The target is a YolD-like protein from Streptobacillus.

Target sequence: MDRAKQFMPYSPLKGFYELIHEKEIIPQERMELSEEKYDELNCKINNIKKGDVLKIKWYKEKGYIETLGKVSNIDLETGFIVIIKEKINIEDIVEIEV

Starting nanobody, numbered sequentially along the chain: QVQLVETGGGLVQPGGSLKLSCAASGSFSDIYSIGWYRQAPGKQRELVATMYGGYALISEDSVKGRFTISRDNAKNTVYLQMNSLKPEDTAVYYCNAKLKSNPGVNYWGQGTQVTVSS

Predicted starting complex, target first:
């Protein structure tokens, strides 16, 4: 496998390479959650407060990751929470461990 | 583009119930969030409840346990069930939607008046 992209110089085509790679990437398929799972998650998310320590499984870019930490911000109007330095959109969440 | 039409407002006595409906037409599948704001006389418009996908969020403790937001995807409609209504809930209630394809733009309905008075 060619390592050329690792050694490419800075060029006016950098944005072009990023665009091509994004089109070639096949993201992990998003989960379909049951109504029962949403009921559980809705109960948890409506009780989250700033300062709570939780672990959240959420979709980031290409697949699911888990983020563990203290909640530093909750913005219901734009639909995100912040844990440490991660801005997590609420619609991307699939699991909350309190 | 999405058009929002609210119905279900009216006059109700304290302790009563109302169910508001927001019918969405156009790009319903493109909706990122859809929910309810309210504006009481002399006050700023405030978020009451909203949905992000299957998540149903209630904005304030004062309405938690009394208000429930839900949706019917077959009818492209979002509901606000309001129970145990208080005079403080008197306001114009507005449906609001945000689309995935046009982030940062809010779409508003015309509003429906809810009046809680004896």
């Amino acid at each position: 496998m060619d390592r050329a992209k690792q050694f490419m110089p800075y060029s006016p085509l950098k944005g072009f390479y990023e665009l091509i790679h994004e089109k070639e990437i096949i993201p992990q398929e998003r989960m379909e959650l049951s109504e029962e799972k949403y009921d559980e998650l809705n109960c948890k998310i409506n009780n989250i407060k700033k300062g709570d320590v939780l672990k959240i499984k959420w979709y980031k870019e290409k697949g699911y990751i888990e983020t563990l930490g203290k909640v530093s911000n909750i913005d219901l109007e734009t639909g995100f929470i912040v844990i440490i330095k991660e801005k997590i959109n609420i619609e991307d969440i699939v699991e909350i461990e309190v | 583009q999405v058009q929002l039409v609210e119905t279900g407002g009216g006059l109700v006595q304290p302790g009563g119930s109302l169910k508001l409906s927001c019918a969405a037409s156009g790009s319903f599948s493109d909706i990122y969030s859809i929910g309810w704001y309210r504006q009481a006389p002399g006050k700023q418009r405030e978020l009451v409840a909203t949905m992000y996908g299957g998540y149903a969020l209630i904005s304030e403790d004062s309405v938690k346990g009394r208000f429930t937001i839900s949706r019917d995807n077959a009818k492209n409609t979002v509901y606000l069930q309001m129970n145990s209504l208080k005079p403080e809930d008197t306001a114009v209630y507005y449906c609001n939607a945000k689309l995935k394809s046009n982030p940062g733009v809010n779409y508003w309905g015309q509003g429906t008046q809810v009046t809680v008075s004896s």

Every structure and binding effect described here was computed, and none was measured.

## Variant 1: position 54

The first mutation was G to R at position 54, in the binder's CDR2, where the glycine backbone had hydrogen-bonded to target N42. Per the model, binding moved upward relative to the starting design, and this variant became the reference. R54 formed a salt bridge with target E35 and lay against Y38, so its long, charged side chain probably exploited a helix surface that glycine could not reach.

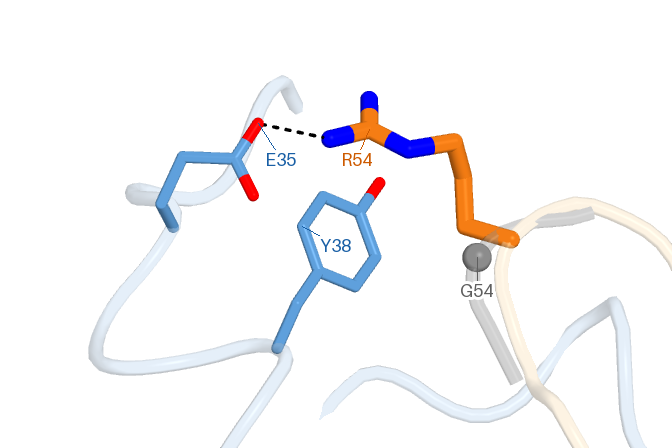
G to R at position 54 near target E35 and Y38, with the old side chain gray, the new one orange and target residues blue. The close-ups each come from a single predicted structure, whose polar contacts are dashed; the description keeps to bonds found in a majority of the models.

## Variant 2: positions 32, 52 and 55

This variant combined Y to S at position 32 (CDR1), Y to F at 52 and Y to K at 55 (both CDR2). Y32 had contacted target T78 and E91, and Y52 had hydrogen-bonded to the backbone of target loop L76–G79. Y55 had nestled among target Y38, L41, N42, I45, I90 and E91, bonding to the I93 backbone.

For predicted binding, the combination was strongly detrimental. S32 made no lasting contact, F52 lost the loop hydrogen bonds, and K55 placed a charge in a largely hydrophobic pocket. Any of these could have contributed.

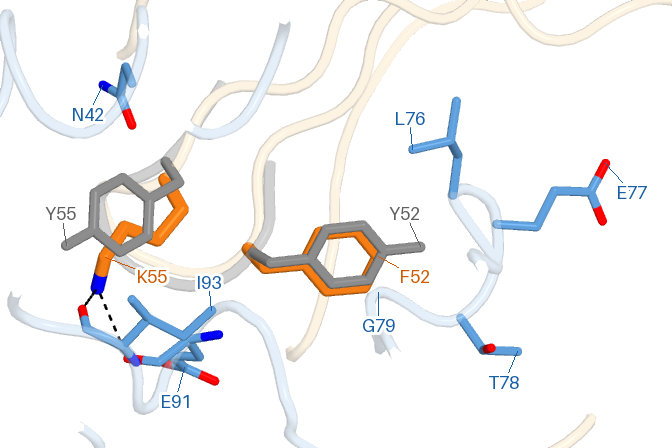
Y to K at 55 and Y to F at 52, with target N42, L76–G79, E91 and I93.

## Variant 3: positions 52, 53 and 59

CDR2 received Y to R at position 52, G to V at 53 and S to N at 59. Y52 had gripped the target loop, while G53 and S59 had only grazed target E91 and L76. One would expect this variant to bind far more weakly than the reference. V53 gained a backbone bond to target E91, but R52 held the loop only at T78 and binder K98 released target E77, suggesting a loosened grip.

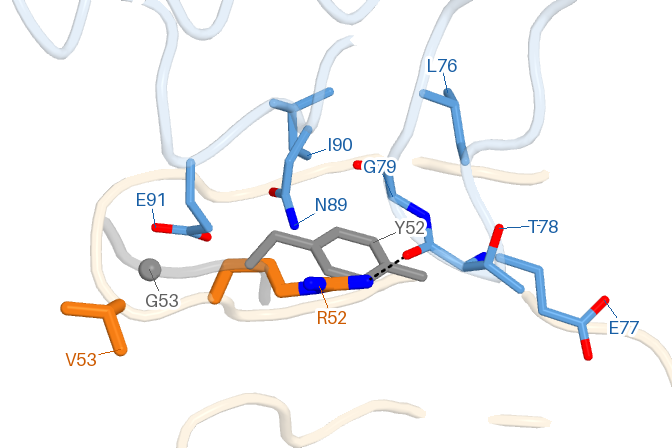
Y to R at 52 and G to V at 53, with target L76–G79 and N89–E91.

## Variant 4: positions 52 and 57

The mutations were Y to T at position 52, on the target loop, and L to I at 57, a CDR2 residue resting on target I90. With these, the modelled binder held the target about as firmly, and the reference stayed. T52 bonded to the backbone of target L76 and E77 and touched I90, while I57 met L76. A smaller hydroxyl-bearing residue could apparently do part of tyrosine's job in this pairing.

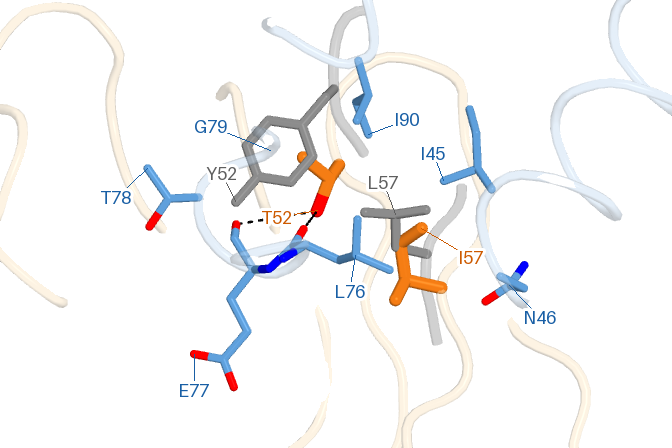
Y to T at 52 and L to I at 57, with target I45, N46, L76–G79 and I90.

## Variant 5: position 55

Y to D at position 55 replaced the ring lying among target Y38, L41, I45 and I90. Per the model, binding moved sharply downward, and the binder could not be placed reliably. Aspartate probably left the hydrophobic pocket unfilled while bringing negative charge near target E91.

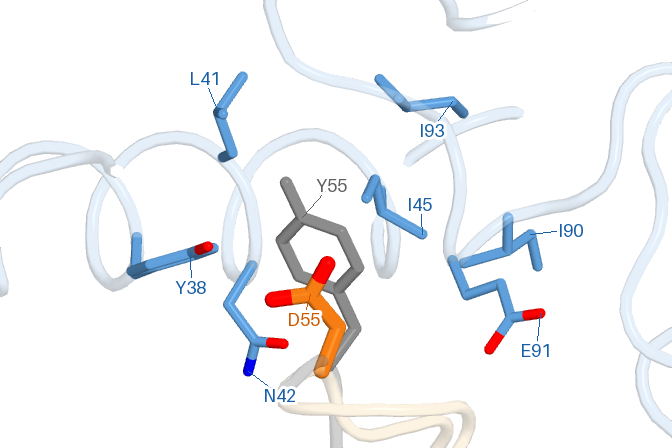
Y to D at 55, overlaid on the reference pose, with target Y38, L41, N42, I45, I90, E91 and I93.

## Variant 6: positions 52, 55 and 100

Y to H at position 52 and Y to I at 55 altered the loop and pocket contacts, while K to R at 100 changed a CDR3 residue that had brushed target E91. For predicted binding, the set was very detrimental. R100 gained a salt bridge with target E91, but H52 bonded only to L76, and I55 lacked the bond to I93. The losses plausibly outweighed the new ion pair.

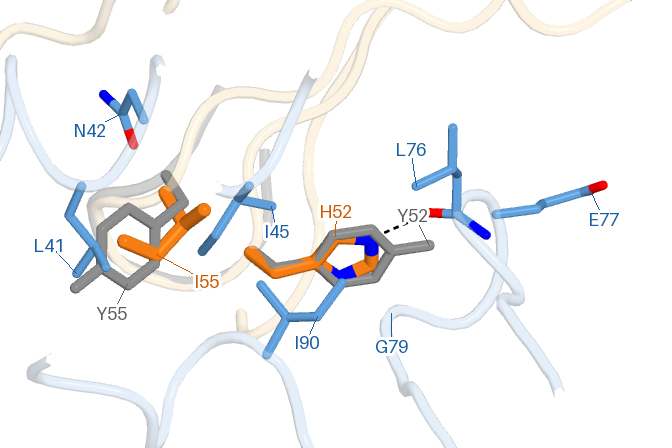
Y to I at 55 and Y to H at 52, with target L41, N42, I45, L76, E77, G79 and I90.

## Variant 7: positions 53 and 55

G to N at position 53, at the edge of target E91, accompanied Y to S at 55, in the pocket. One would expect this variant to bind much more weakly than the reference. No dependable binding arrangement emerged. Losing the pocket ring was a likely cause, though N53 was not tested alone.

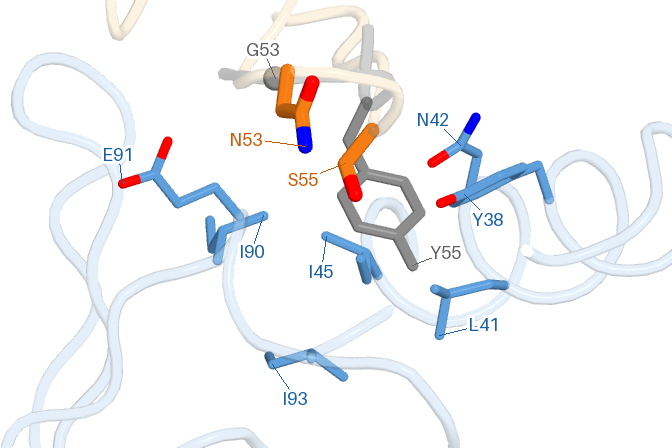
Y to S at 55 and G to N at 53, with target Y38, L41, N42, I45, I90, E91 and I93.

## Variant 8: positions 52, 54 and 59

The mutations were Y to P at position 52, R to Y at 54 and S to Y at 59. The old residues had respectively held the target loop, paired with target E35 and skimmed L76. With these changes, the modelled binder held the target far less firmly. Its placement was uncertain, so contacts offered no explanation, although proline may have distorted CDR2.

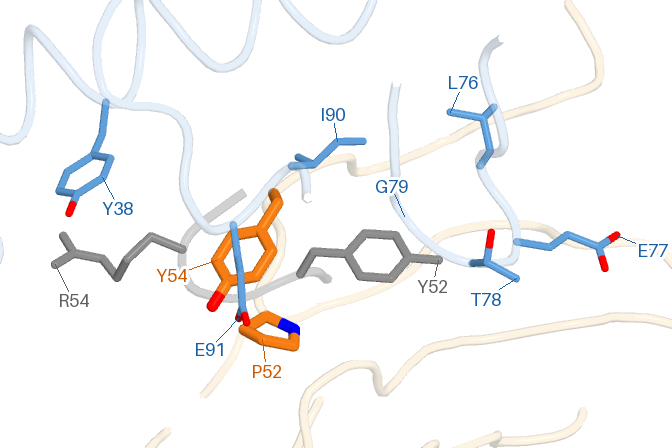
Y to P at 52 and R to Y at 54, overlaid on the reference pose, with target Y38, L76–G79, I90 and E91.

## Variant 9: positions 58 and 98

I to L at position 58 (CDR2) came with K to Y at 98 (CDR3). The I58 backbone had bonded to target N46, and K98 to the backbone of target E77. Per the model, binding moved upward, making this the new reference. L58 kept its bond, Y98 had no persistent partner, and the binder's framework Y37 gained a hydrogen bond to target E77. These contacts did not clearly explain the gain.

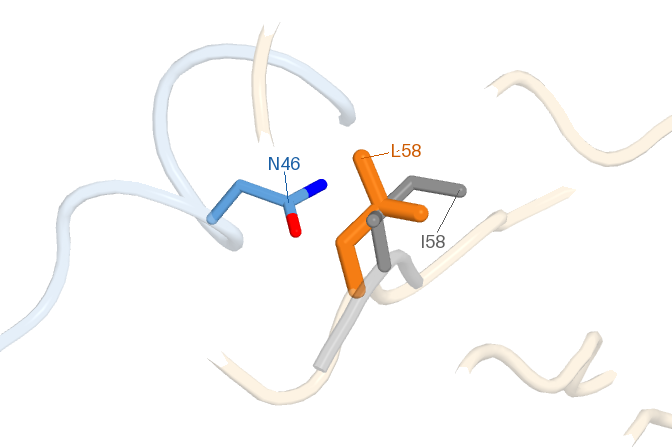
I to L at 58, with target N46.

## Variant 10: positions 32, 52 and 98

This variant carried Y to R at position 32, Y to F at 52 and Y to K at 98. Y32 had touched target T78 and E91, Y52 had bonded along the loop, and Y98 had been unengaged. For predicted binding, the combination was beneficial, and it became the reference.

R32 kept the backbone bond to target T78, adding a hydrogen bond to N89 and a salt bridge with E91. F52 gave up the loop hydrogen bonds but lay across target T78, G79, I90 and E91, while K98 hardly reached E77. Charge pairing beside a well-seated ring offered a plausible explanation.

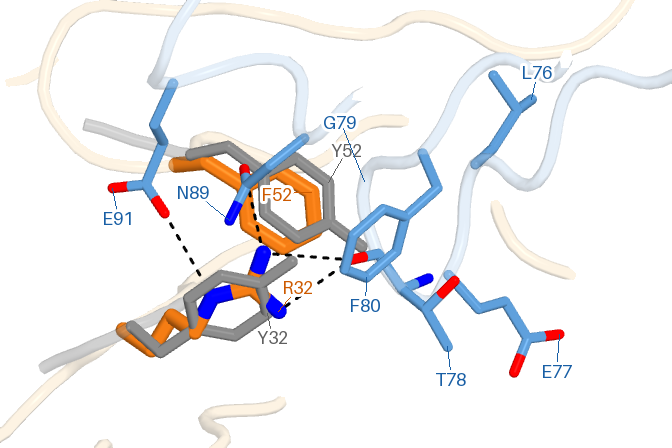
Y to F at 52 and Y to R at 32, with target L76–F80, N89 and E91.

## Variant 11: position 52

F to M at position 52 replaced the ring spanning the target loop, I90 and E91. One would expect this variant to bind far more weakly than the reference. M52 retained the other contacts but missed target I90, suggesting that flexible methionine fitted this surface less well.

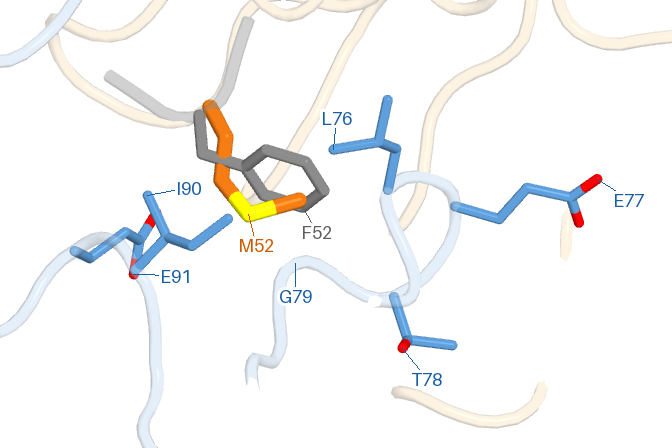
F to M at 52, with target L76–G79, I90 and E91.

## Variant 12: position 56

A to W at position 56 enlarged a CDR2 residue whose backbone had bonded to target N42 and N46. With it, the modelled binder held the target less firmly. W56 entered the pocket, binder Y55 lost target I45, and the asparagine bonds passed to neighboring binder residues. Tryptophan seemed to compete with Y55 and shift CDR2.

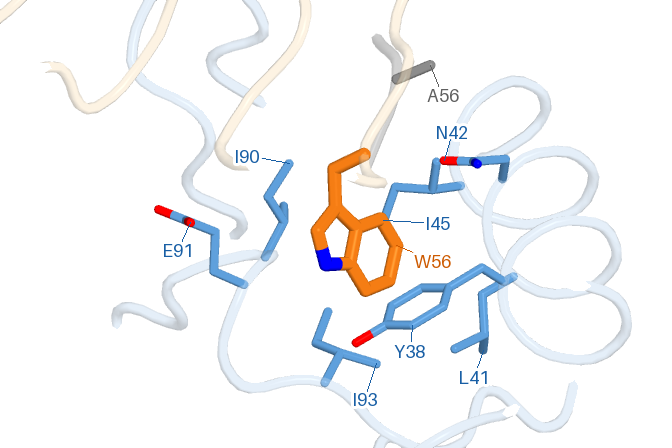
A to W at 56, with target Y38, L41, N42, I45, I90, E91 and I93.

## Variant 13: positions 32 and 57

R to S at position 32 accompanied L to T at 57. R32 had engaged target T78, N89 and E91, and L57 had rested on L76 and I90. Per the model, binding moved steeply downward. S32 lost its partners, and T57 bonded to the target L76 backbone but left I90. Both shortenings may have mattered.

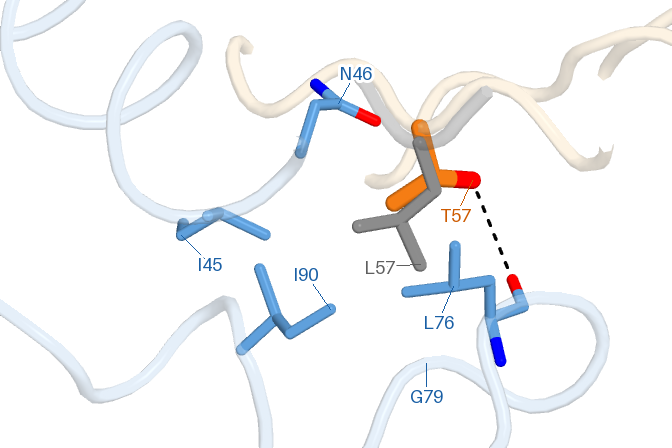
L to T at 57, with target I45, N46, L76, G79 and I90.

## Variant 14: positions 55, 56 and 58

The mutations were Y to L at position 55, in the pocket, with A to R at 56 and L to Y at 58, whose backbones had bonded to the target's helix asparagines. For predicted binding, they were detrimental. R56 and Y58 preserved those bonds, but L55 lost target I45, E91 and I93, hinting that hydrophobicity alone could not replace tyrosine.

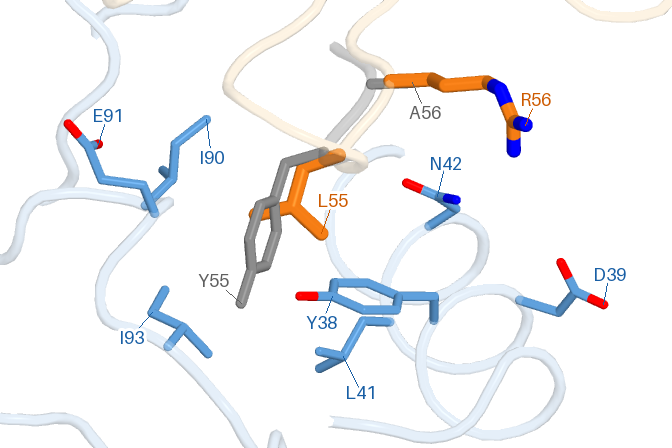
Y to L at 55 and A to R at 56, with target Y38, D39, L41, N42, I90, E91 and I93.

## Variant 15: position 29

S to D at position 29 changed a CDR1 residue with no regular target partner. One would expect this variant to bind about as tightly as the reference, which was kept. D29 also stayed clear of the target, probably leaving its charge in solvent.

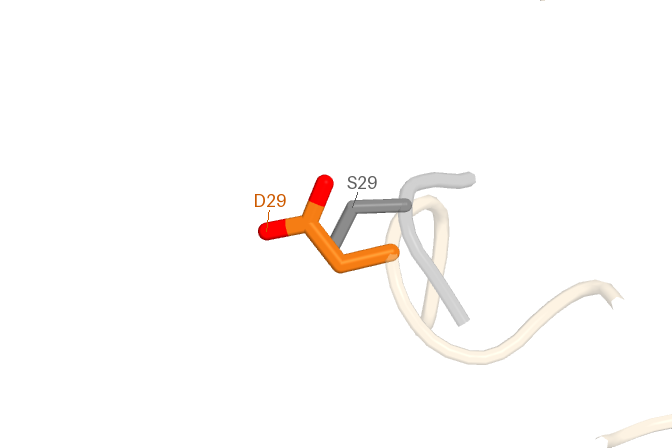
S to D at 29, with no target residue near enough to draw.

## Variant 16: positions 32 and 55

R to P at position 32 and Y to N at 55 replaced the salt-bridge partner of target E91 and the pocket ring. With both, the modelled binder held the target much less firmly. P32 disengaged, and N55 bonded to the target backbone at I90 and I93 but lost Y38. New salt bridges, from binder R54 to target E32 and binder K100 to target E91, apparently could not compensate.

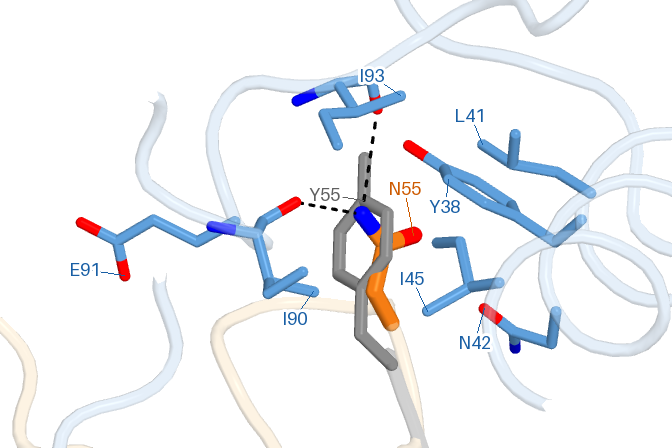
Y to N at 55, with target Y38, L41, N42, I45, I90, E91 and I93.

## Variant 17: positions 32 and 52

R to Y at position 32 and F to Y at 52 restored the original tyrosines where the reference had engaged the target loop and N89–E91. Per the model, binding moved far downward. Y52 recovered its loop hydrogen bonds, but contact with target N89–E91 vanished at both positions. This pointed to the R32–F52 pair as the source of variant 10's gain, without separating the two.

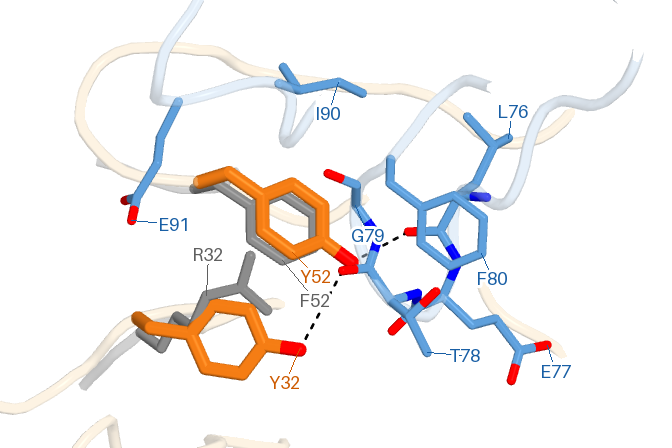
F to Y at 52 and R to Y at 32, with target L76–F80, I90 and E91.

## Variant 18: positions 56 and 57

A to G at position 56, backbone-bonded to target N42 and N46, came with L to N at 57, which had lain against L76 and I90. For predicted binding, the pair was highly detrimental. G56 kept its bonds, but N57 touched only target N46, and framework L47 lost target L76. Lost hydrophobic contact and a more flexible CDR2 were both plausible causes.

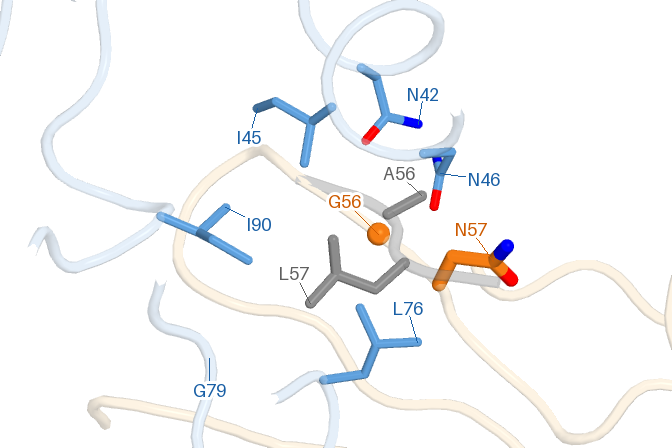
L to N at 57 and A to G at 56, with target N42, I45, N46, L76, G79 and I90.

## Variant 19: position 100

K to R at position 100 changed a residue that had no stable contact in the reference. One would expect this variant to bind about as tightly, and it was not adopted. R100 formed a salt bridge with target E91, perhaps redundant because binder R32 already paired with it.

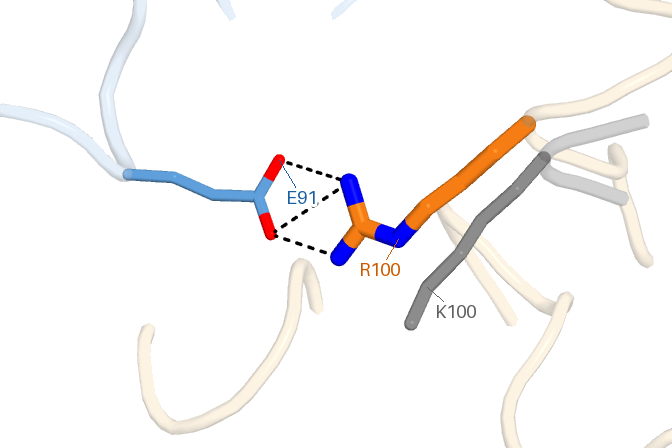
K to R at 100, with target E91.

## The resulting design

Variant 10 was the best overall, with a confidently modelled interface and far stronger predicted binding than the start. It carried R32, F52, R54 and L58, with position 98 back to lysine.

Final sequence: QVQLVETGGGLVQPGGSLKLSCAASGSFSDIRSIGWYRQAPGKQRELVATMFGRYALLSEDSVKGRFTISRDNAKNTVYLQMNSLKPEDTAVYYCNAKLKSNPGVNYWGQGTQVTVSS

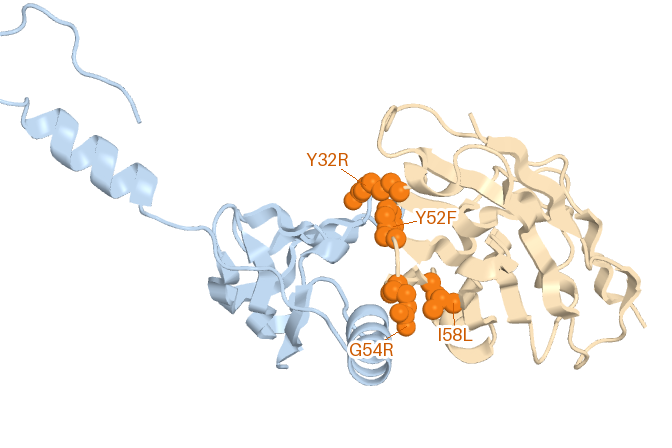
The final complex, with the target pale blue, the binder pale orange and side chains differing from the start as orange spheres.

## What the target wants

The predictions favored tyrosine at binder position 55, in the pocket lined by target Y38, I45 and I90 and bonded to the I93 backbone. They favored arginine at 32, facing target N89 and E91, together with phenylalanine at 52, bridging the loop and I90. Arginine at 54 beat glycine, although in the final model it lay against target Y38 without the E35 salt bridge.

Alanine at 56 and leucine at 58 supported backbone bonds to target N42 and N46, while position 57 suited a branched hydrophobic residue. The binder's framework Y37 and L47 covered the target's L76–E77 stretch, and its D61 paired with target K49.

The predictions disfavored every variant that replaced Y55, most directly aspartate, as well as methionine at 52 and tryptophan at 56. Combinations with serine or proline at 32, or a polar residue at 57, also fared poorly. Extra hydrogen bonds or salt bridges did not by themselves assure better predicted binding.